Scientist: The surface this binder covers includes an exposed strand, the loops and short helices after it, and a nearby helical patch. It belongs to an LSD1 subclass zinc finger protein from Microbacteriaceae.

The target sequence, possibly one domain of that protein, is: MTVVDGNALAGVLSEVLGPEPTVTVLCCAGCGSRGSVARTAVYCSAMGTDARCRTCDTVLVTVVEAGSARWISLPGTRATLIPLPEDRG

The starting minibinder, 89 residues long, is: SLNLSILIIREGNVIDLKFKVTYDSGRVEELTLKIIKGDLKSARRVKRKIRREFRSPRSREARRIVFYMTRNILKKAGQPELADILKNN

The predicted pose of the binder on its target:
Amino acid sequence: MTVVDGNALAGVLSEVLGPEPTVTVLCCAGCGSRGSVARTAVYCSAMGTDARCRTCDTVLVTVVEAGSARWISLPGTRATLIPLPEDRG
Amino acid sequence: SLNLSILIIREGNVIDLKFKVTYDSGRVEELTLKIIKGDLKSARRVKRKIRREFRSPRSREARRIVFYMTRNILKKAGQPELADILKNN
Repeated sequence: MTVVDGNALAGVLSEVLGPEPTVTVLCCAGCGSRGSVARTAVYCSAMGTDARCRTCDTVLVTVVEAGSARWISLPGTRATLIPLPEDRG
Repeated sequence: SLNLSILIIREGNVIDLKFKVTYDSGRVEELTLKIIKGDLKSARRVKRKIRREFRSPRSREARRIVFYMTRNILKKAGQPELADILKNN
């Protein structure tokens, strides 16, 4: 059963992607589709939470939490479009 | 392109980050960072470690992402001063 709830994933992703993860564009390695985190299909399970490409169902982001540890993987995501060009101080 | 995963472990005053970067070629780069809350020296050490590990022009994209994620993690942990040290890749 598909759970479409970007809020659960947005909270976790704000830790690594910043306060507005919905503006982060993910590029699917399976089909090349581009879209924001908010446009992914989110599945929750006992193993963790997956965000998948709506076009080809490739897992773009996986989050697993256990105790004090949080594992975040971007297995099907090309990370080239993370908006970092102004990260200079 | 590249795939990235991060393991975030928070224990007391210590934040451990383990990054794994996998490239299309099959090349893998791994980096473990230990950051101590309130300790500016630990942030400076981490900055040097990231710069050294990802010095190659081929690793520029990975370096930017690792700096960005580490800074966001520190901000979320209430450590904006440490995050400021990591601004200048």

How do they fit together?

Colleague: All the structures and binding outcomes here are computed predictions, not laboratory measurements. The binder's first strand pairs with the target's backbone from S68 to L74. Its second helix covers target residues S14 to L17 and reaches the stretch from A79 to L84. Each mutant is compared with the baseline, meaning the best design so far.

Scientist: Binder I8, in the first strand, rests against target E15 and shares a backbone hydrogen bond with target R70. How does I8Q fare against the baseline?

Colleague: It is predicted to fare worse, so I8 stays. Glutamine keeps the backbone bond and hydrogen bonds to E15, but binder I73 stops packing against that residue. The new polar bond seems a poor trade for nonpolar packing.

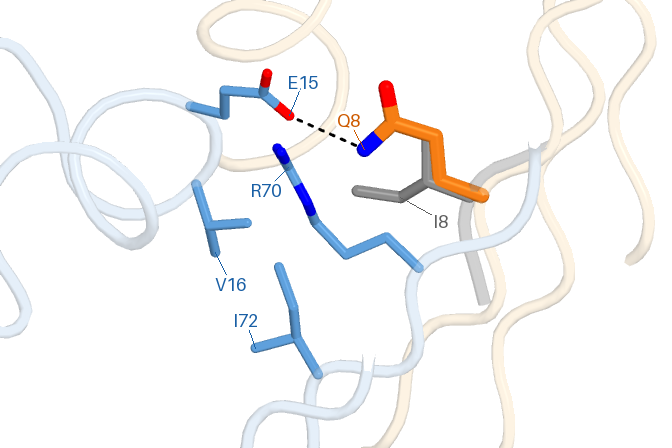
Binder change I8Q, with the old side chain gray, the new one orange, and target E15, V16, R70 and I72 blue. The close-ups each come from a single predicted structure, whose polar contacts are dashed; a bond that most other predictions lack is treated as absent in the text.

Scientist: Binder R71, in the second helix, has no steady contact with the target. Would the R71N mutant outcompete the baseline?

Colleague: Plausibly not; they look evenly matched in the predictions, and R71 remains. Asparagine makes no lasting contact either, which probably explains why losing length and charge matters so little.

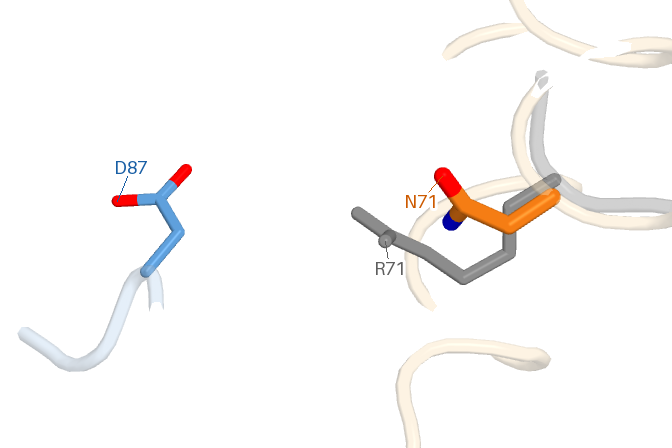
Binder change R71N, shown with target D87.

Scientist: In the first strand, binder R10 forms a salt bridge with target E15 and a backbone hydrogen bond with target S68. Is R10K worth it?

Colleague: Not for binding; no difference is expected, so the baseline stands. Lysine preserves both interactions, and binder E11 now packs against S68. Either positive side chain appears able to partner the glutamate.

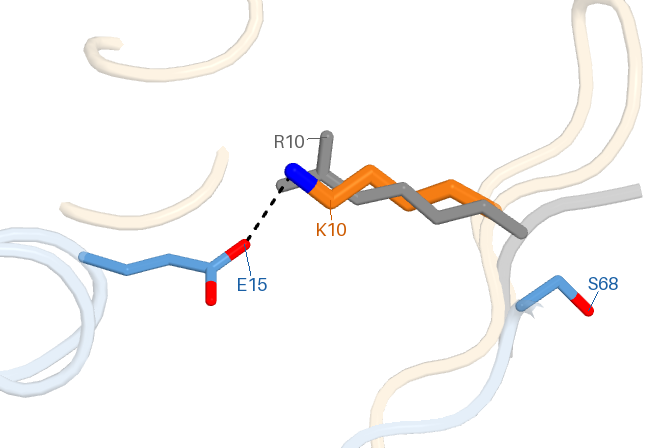
Binder change R10K, shown with target E15 and S68.

Scientist: Binder L7, on the same strand, lies against target W71. Following L7P, how does binding compare with the baseline?

Colleague: The mutant is predicted to bind worse and is set aside. Proline still touches W71, but binder R10 loses its backbone bond to target S68, and binder S5 and I73 lose their packing against target S73 and E15, respectively. Proline lacks an amide hydrogen and restricts the backbone, so it probably distorts the strand.

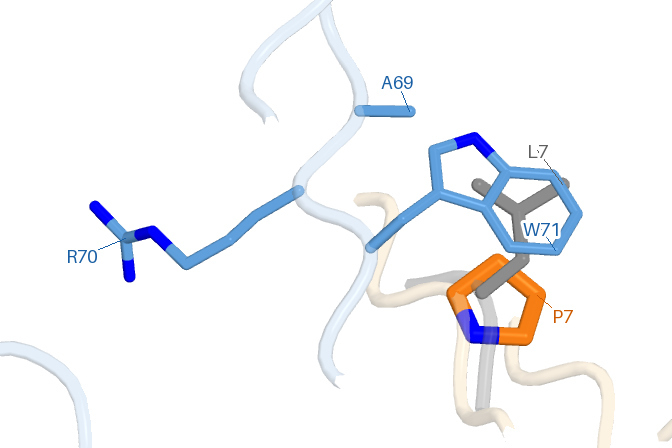
Binder change L7P, shown with target A69, R70 and W71.

Scientist: At the start of that strand, binder L2 only grazes target T77, R78 and A79. Does L2F favor or disfavor binding?

Colleague: It favors binding in the predictions, and F2 joins the baseline. Phenylalanine packs against target A79 and T80, and its backbone hydrogen bonds with that of A79. The broad ring may seat this end of the strand well enough to extend the backbone pairing.

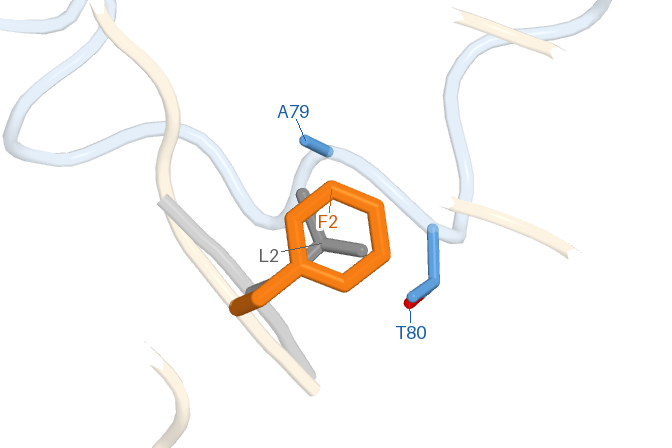
Binder change L2F, shown with target A79 and T80.

Scientist: Binder S5 sits mid-strand against target W71 and S73. Would S5A be a gain or a loss?

Colleague: Neither, as modeled, so S5 is retained. Alanine touches the same two residues, suggesting that the serine hydroxyl adds little here.

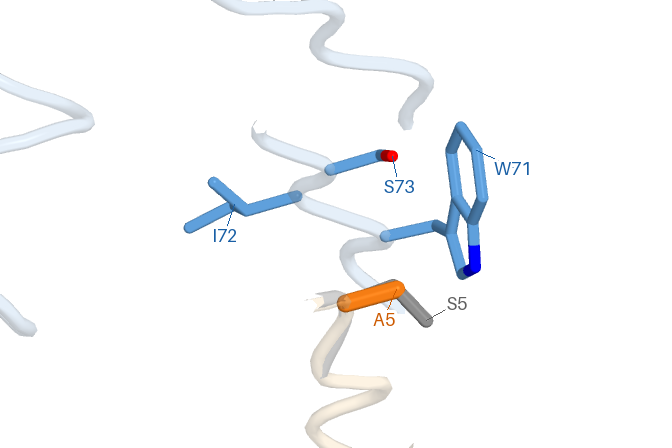
Binder change S5A, shown with target W71, I72 and S73.

Scientist: Binder M69, in the second helix, contacts target V16. How does M69I fare?

Colleague: Far worse, by prediction, and methionine stays. Isoleucine still reaches V16, and binder L4 gains contact with target L74. However, packing disappears between binder I6 and target I72, binder I8 and target E15, and binder R64 and target L84. Isoleucine branches close to the backbone, so it may fit badly where flexible methionine fits well, shifting both helix and strand.

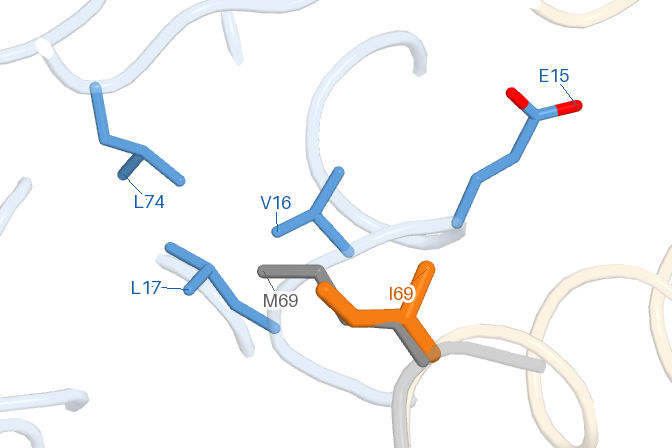
Binder change M69I, shown with target E15, V16, L17 and L74.

Scientist: Back to binder I8, with its packing against target E15 and its backbone bond to target R70. Would I8N outcompete the baseline?

Colleague: No, it is predicted to lose by a wide margin, so I8 remains. Like glutamine, asparagine keeps the backbone bond and hydrogen bonds to E15. Both amides fall short, which suggests that this position needs hydrophobic bulk. The shorter asparagine may fill the space even less well.

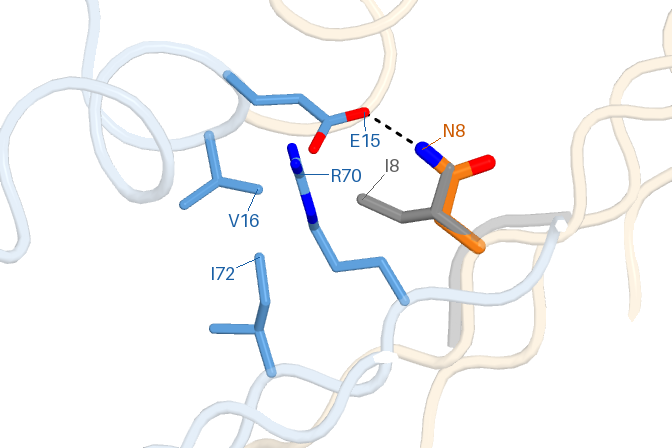
Binder change I8N, shown with target E15, V16, R70 and I72.

Scientist: Binder R64, in the second helix, leans on target L84. Is R64K worth making?

Colleague: Not for binding, which is expected to stay about level, so R64 is kept. Lysine only brushes L84, implying that this particular contact contributes little.

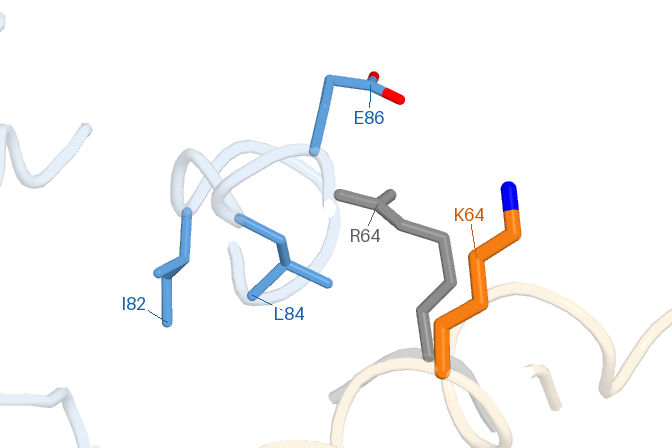
Binder change R64K, shown with target I82, L84 and E86.

Scientist: One turn along, binder Y68 hydrogen bonds to the backbone of target L17 and packs against target L17, L84 and P85. How does the binder compare after Y68L?

Colleague: Its predicted binding is weaker than the baseline's, so tyrosine stays. Leucine retains only the P85 contact. It has no hydroxyl for the hydrogen bond and probably lacks the reach to bridge these two parts of the target.

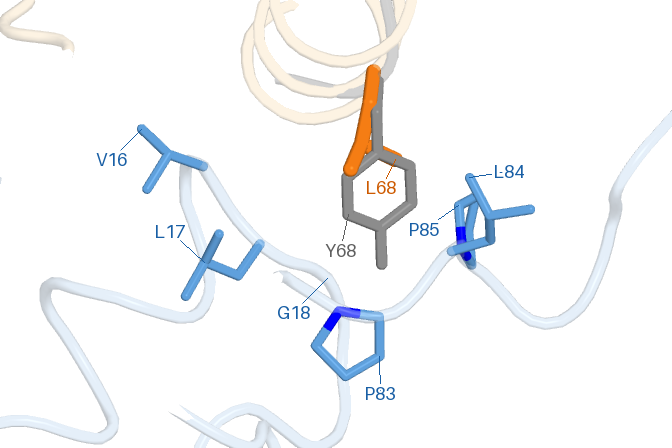
Binder change Y68L, shown with target residues including L17, L84 and P85.

Scientist: Binder L4, in the first strand, shares a backbone hydrogen bond with target L74. Does L4I favor or disfavor binding?

Colleague: It is predicted to favor binding, and I4 is carried forward alongside F2. The same backbone bond persists, so the contacts don't explain the gain. One possibility is that isoleucine's preference for strands steadies the paired conformation.

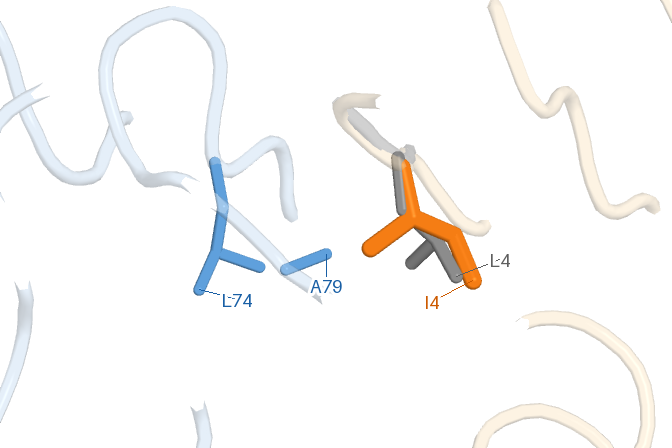
Binder change L4I, shown with target L74 and A79.

Scientist: Binder S5 still lies against target W71 and S73. Would S5D be a gain or a loss?

Colleague: A large predicted loss, which leaves S5 in place. Aspartate touches S73 and hydrogen bonds to it, but gives up W71. Binder I65 also loses target L84, and binder Y68 loses target P85. Since alanine is tolerated, the likely problem is the cost of partly burying a negative charge beside the tryptophan.

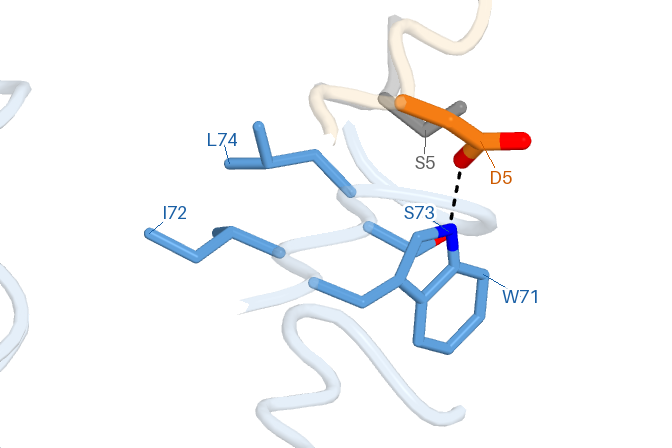
Binder change S5D, shown with target W71, I72, S73 and L74.

Scientist: In the second helix, binder I73 packs against target E15 and V16 and has a backbone hydrogen bond with E15. How does I73R fare?

Colleague: It fares worse in the predictions and is dropped. Arginine keeps both interactions with E15 but loses V16. Binder I6 picks up V16 and binder K76 picks up E15, yet binder S5, I9 and E11 lose their respective interactions with target W71, A69 and S68. Despite the nearby glutamate, a compact hydrophobic side chain seems to suit this spot better than a long, positive one.

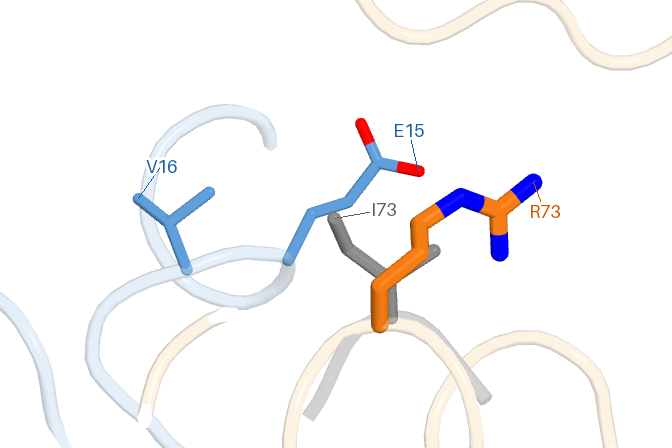
Binder change I73R, shown with target E15 and V16.

Scientist: Binder N3, in the first strand, rests on target P75 and hydrogen bonds to its backbone. Would N3Y outcompete the baseline?

Colleague: No, it is expected to lose heavily, so N3 stays. Tyrosine touches P75 without making the hydrogen bond. Binder E11 also loses its bond to target S68, while binder K76 gains contact with target E15. The small amide probably secures this target loop in a way the bulky ring cannot.

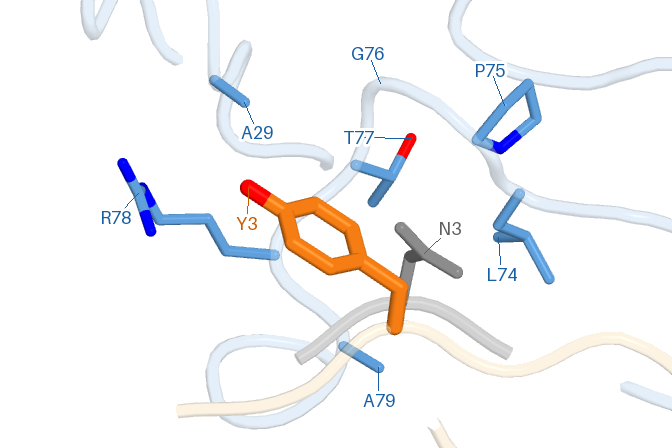
Binder change N3Y, shown with target residues including L74, P75, G76 and T77.

Scientist: Binder E61, in the second helix, currently packs against target T80. Is E61R worth it?

Colleague: Probably, yes. A gain in binding is predicted, and R61 enters the baseline. Arginine hydrogen bonds to the backbones of target T80 and I82, packs against target T80 and L84, and forms a salt bridge with target D87. Binder S1 also gains a hydrogen bond to T80, and binder I4 now touches target A79. A long side chain with a positive tip seems well matched to these backbone carbonyls and the acid beyond them.

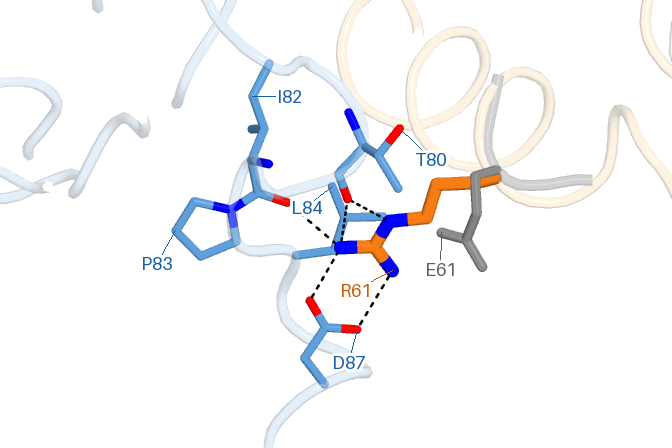
Binder change E61R, shown with target T80, I82, P83, L84 and D87.

Scientist: Binder E11, at the far end of the first strand, now only skims target S68. Following E11D, how does binding compare?

Colleague: The mutant is predicted to bind comparably, and E11 is kept. The shorter aspartate has no steady target contact, but there is apparently little to lose at this edge.

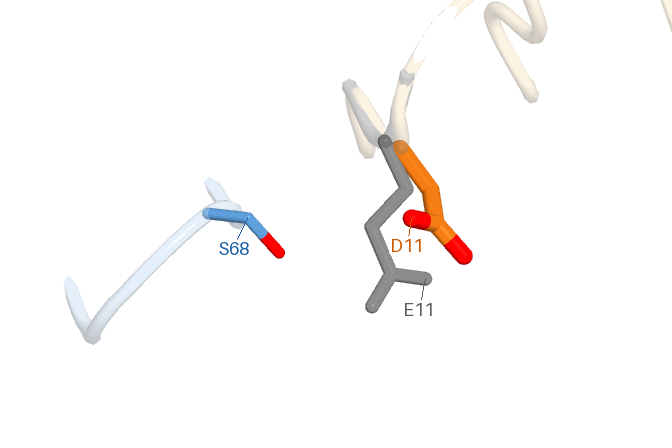
Binder change E11D, shown with target S68.

Scientist: Binder F2 packs against target A79 and T80, with a backbone bond to A79. Does going back to leucine with F2L favor or disfavor binding?

Colleague: It strongly disfavors predicted binding, so F2 stays. Leucine keeps those contacts in this setting, but binder S1 loses its hydrogen bond to T80, and binder N3 and I4 stop packing against target P75 and A79, respectively. The ring's value therefore seems to go beyond the backbone bond, perhaps by holding its neighbors against the target.

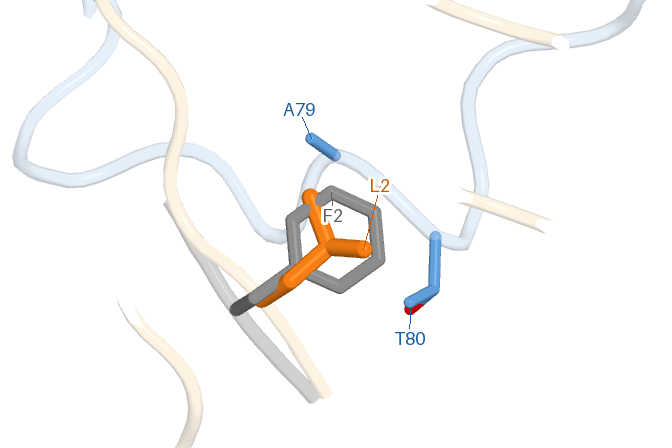
Binder change F2L, shown with target A79 and T80.

Scientist: Which design comes out best overall?

Colleague: The one combining L2F, L4I and E61R. It is predicted to bind far better than the starting design, and its interface is modeled with confidence.

Its sequence is: SFNISILIIREGNVIDLKFKVTYDSGRVEELTLKIIKGDLKSARRVKRKIRREFRSPRSRRARRIVFYMTRNILKKAGQPELADILKNN

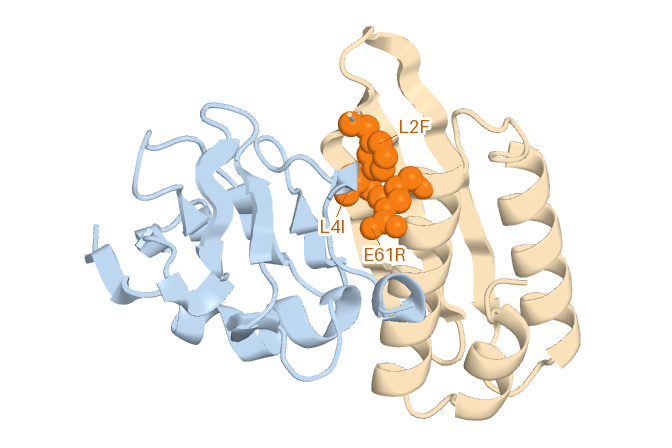
The whole final complex, with the target pale blue, the binder pale orange, and the side chains changed by L2F, L4I and E61R as orange spheres.

Scientist: So what does this target want from a binder?

Colleague: The predictions favor a regular strand paired with the target's backbone from S68 to L74 and anchored at target A79. On that binder strand, they prefer an aromatic ring at position 2, a small hydrogen-bonding amide at 3, isoleucine over leucine at 4, a small neutral residue at 5 and a hydrophobic one at 8. Either arginine or lysine serves at 10, opposite target E15.

On the binder's helix, they favor arginine at 61 to reach the target's backbone and D87, and tyrosine at 68 to bridge target L17 and L84. Flexible methionine at 69 and hydrophobic isoleucine at 73 cover target V16. Binder positions 11, 64 and 71 appear tolerant of the changes tried.

The predictions argue against proline within the binder's strand, a negative charge at 5, a bulky ring at 3 and early side-chain branching at 69. They also disfavor trading hydrophobic packing at 8 or 73 for a polar group, even with target E15 close enough to offer a partner.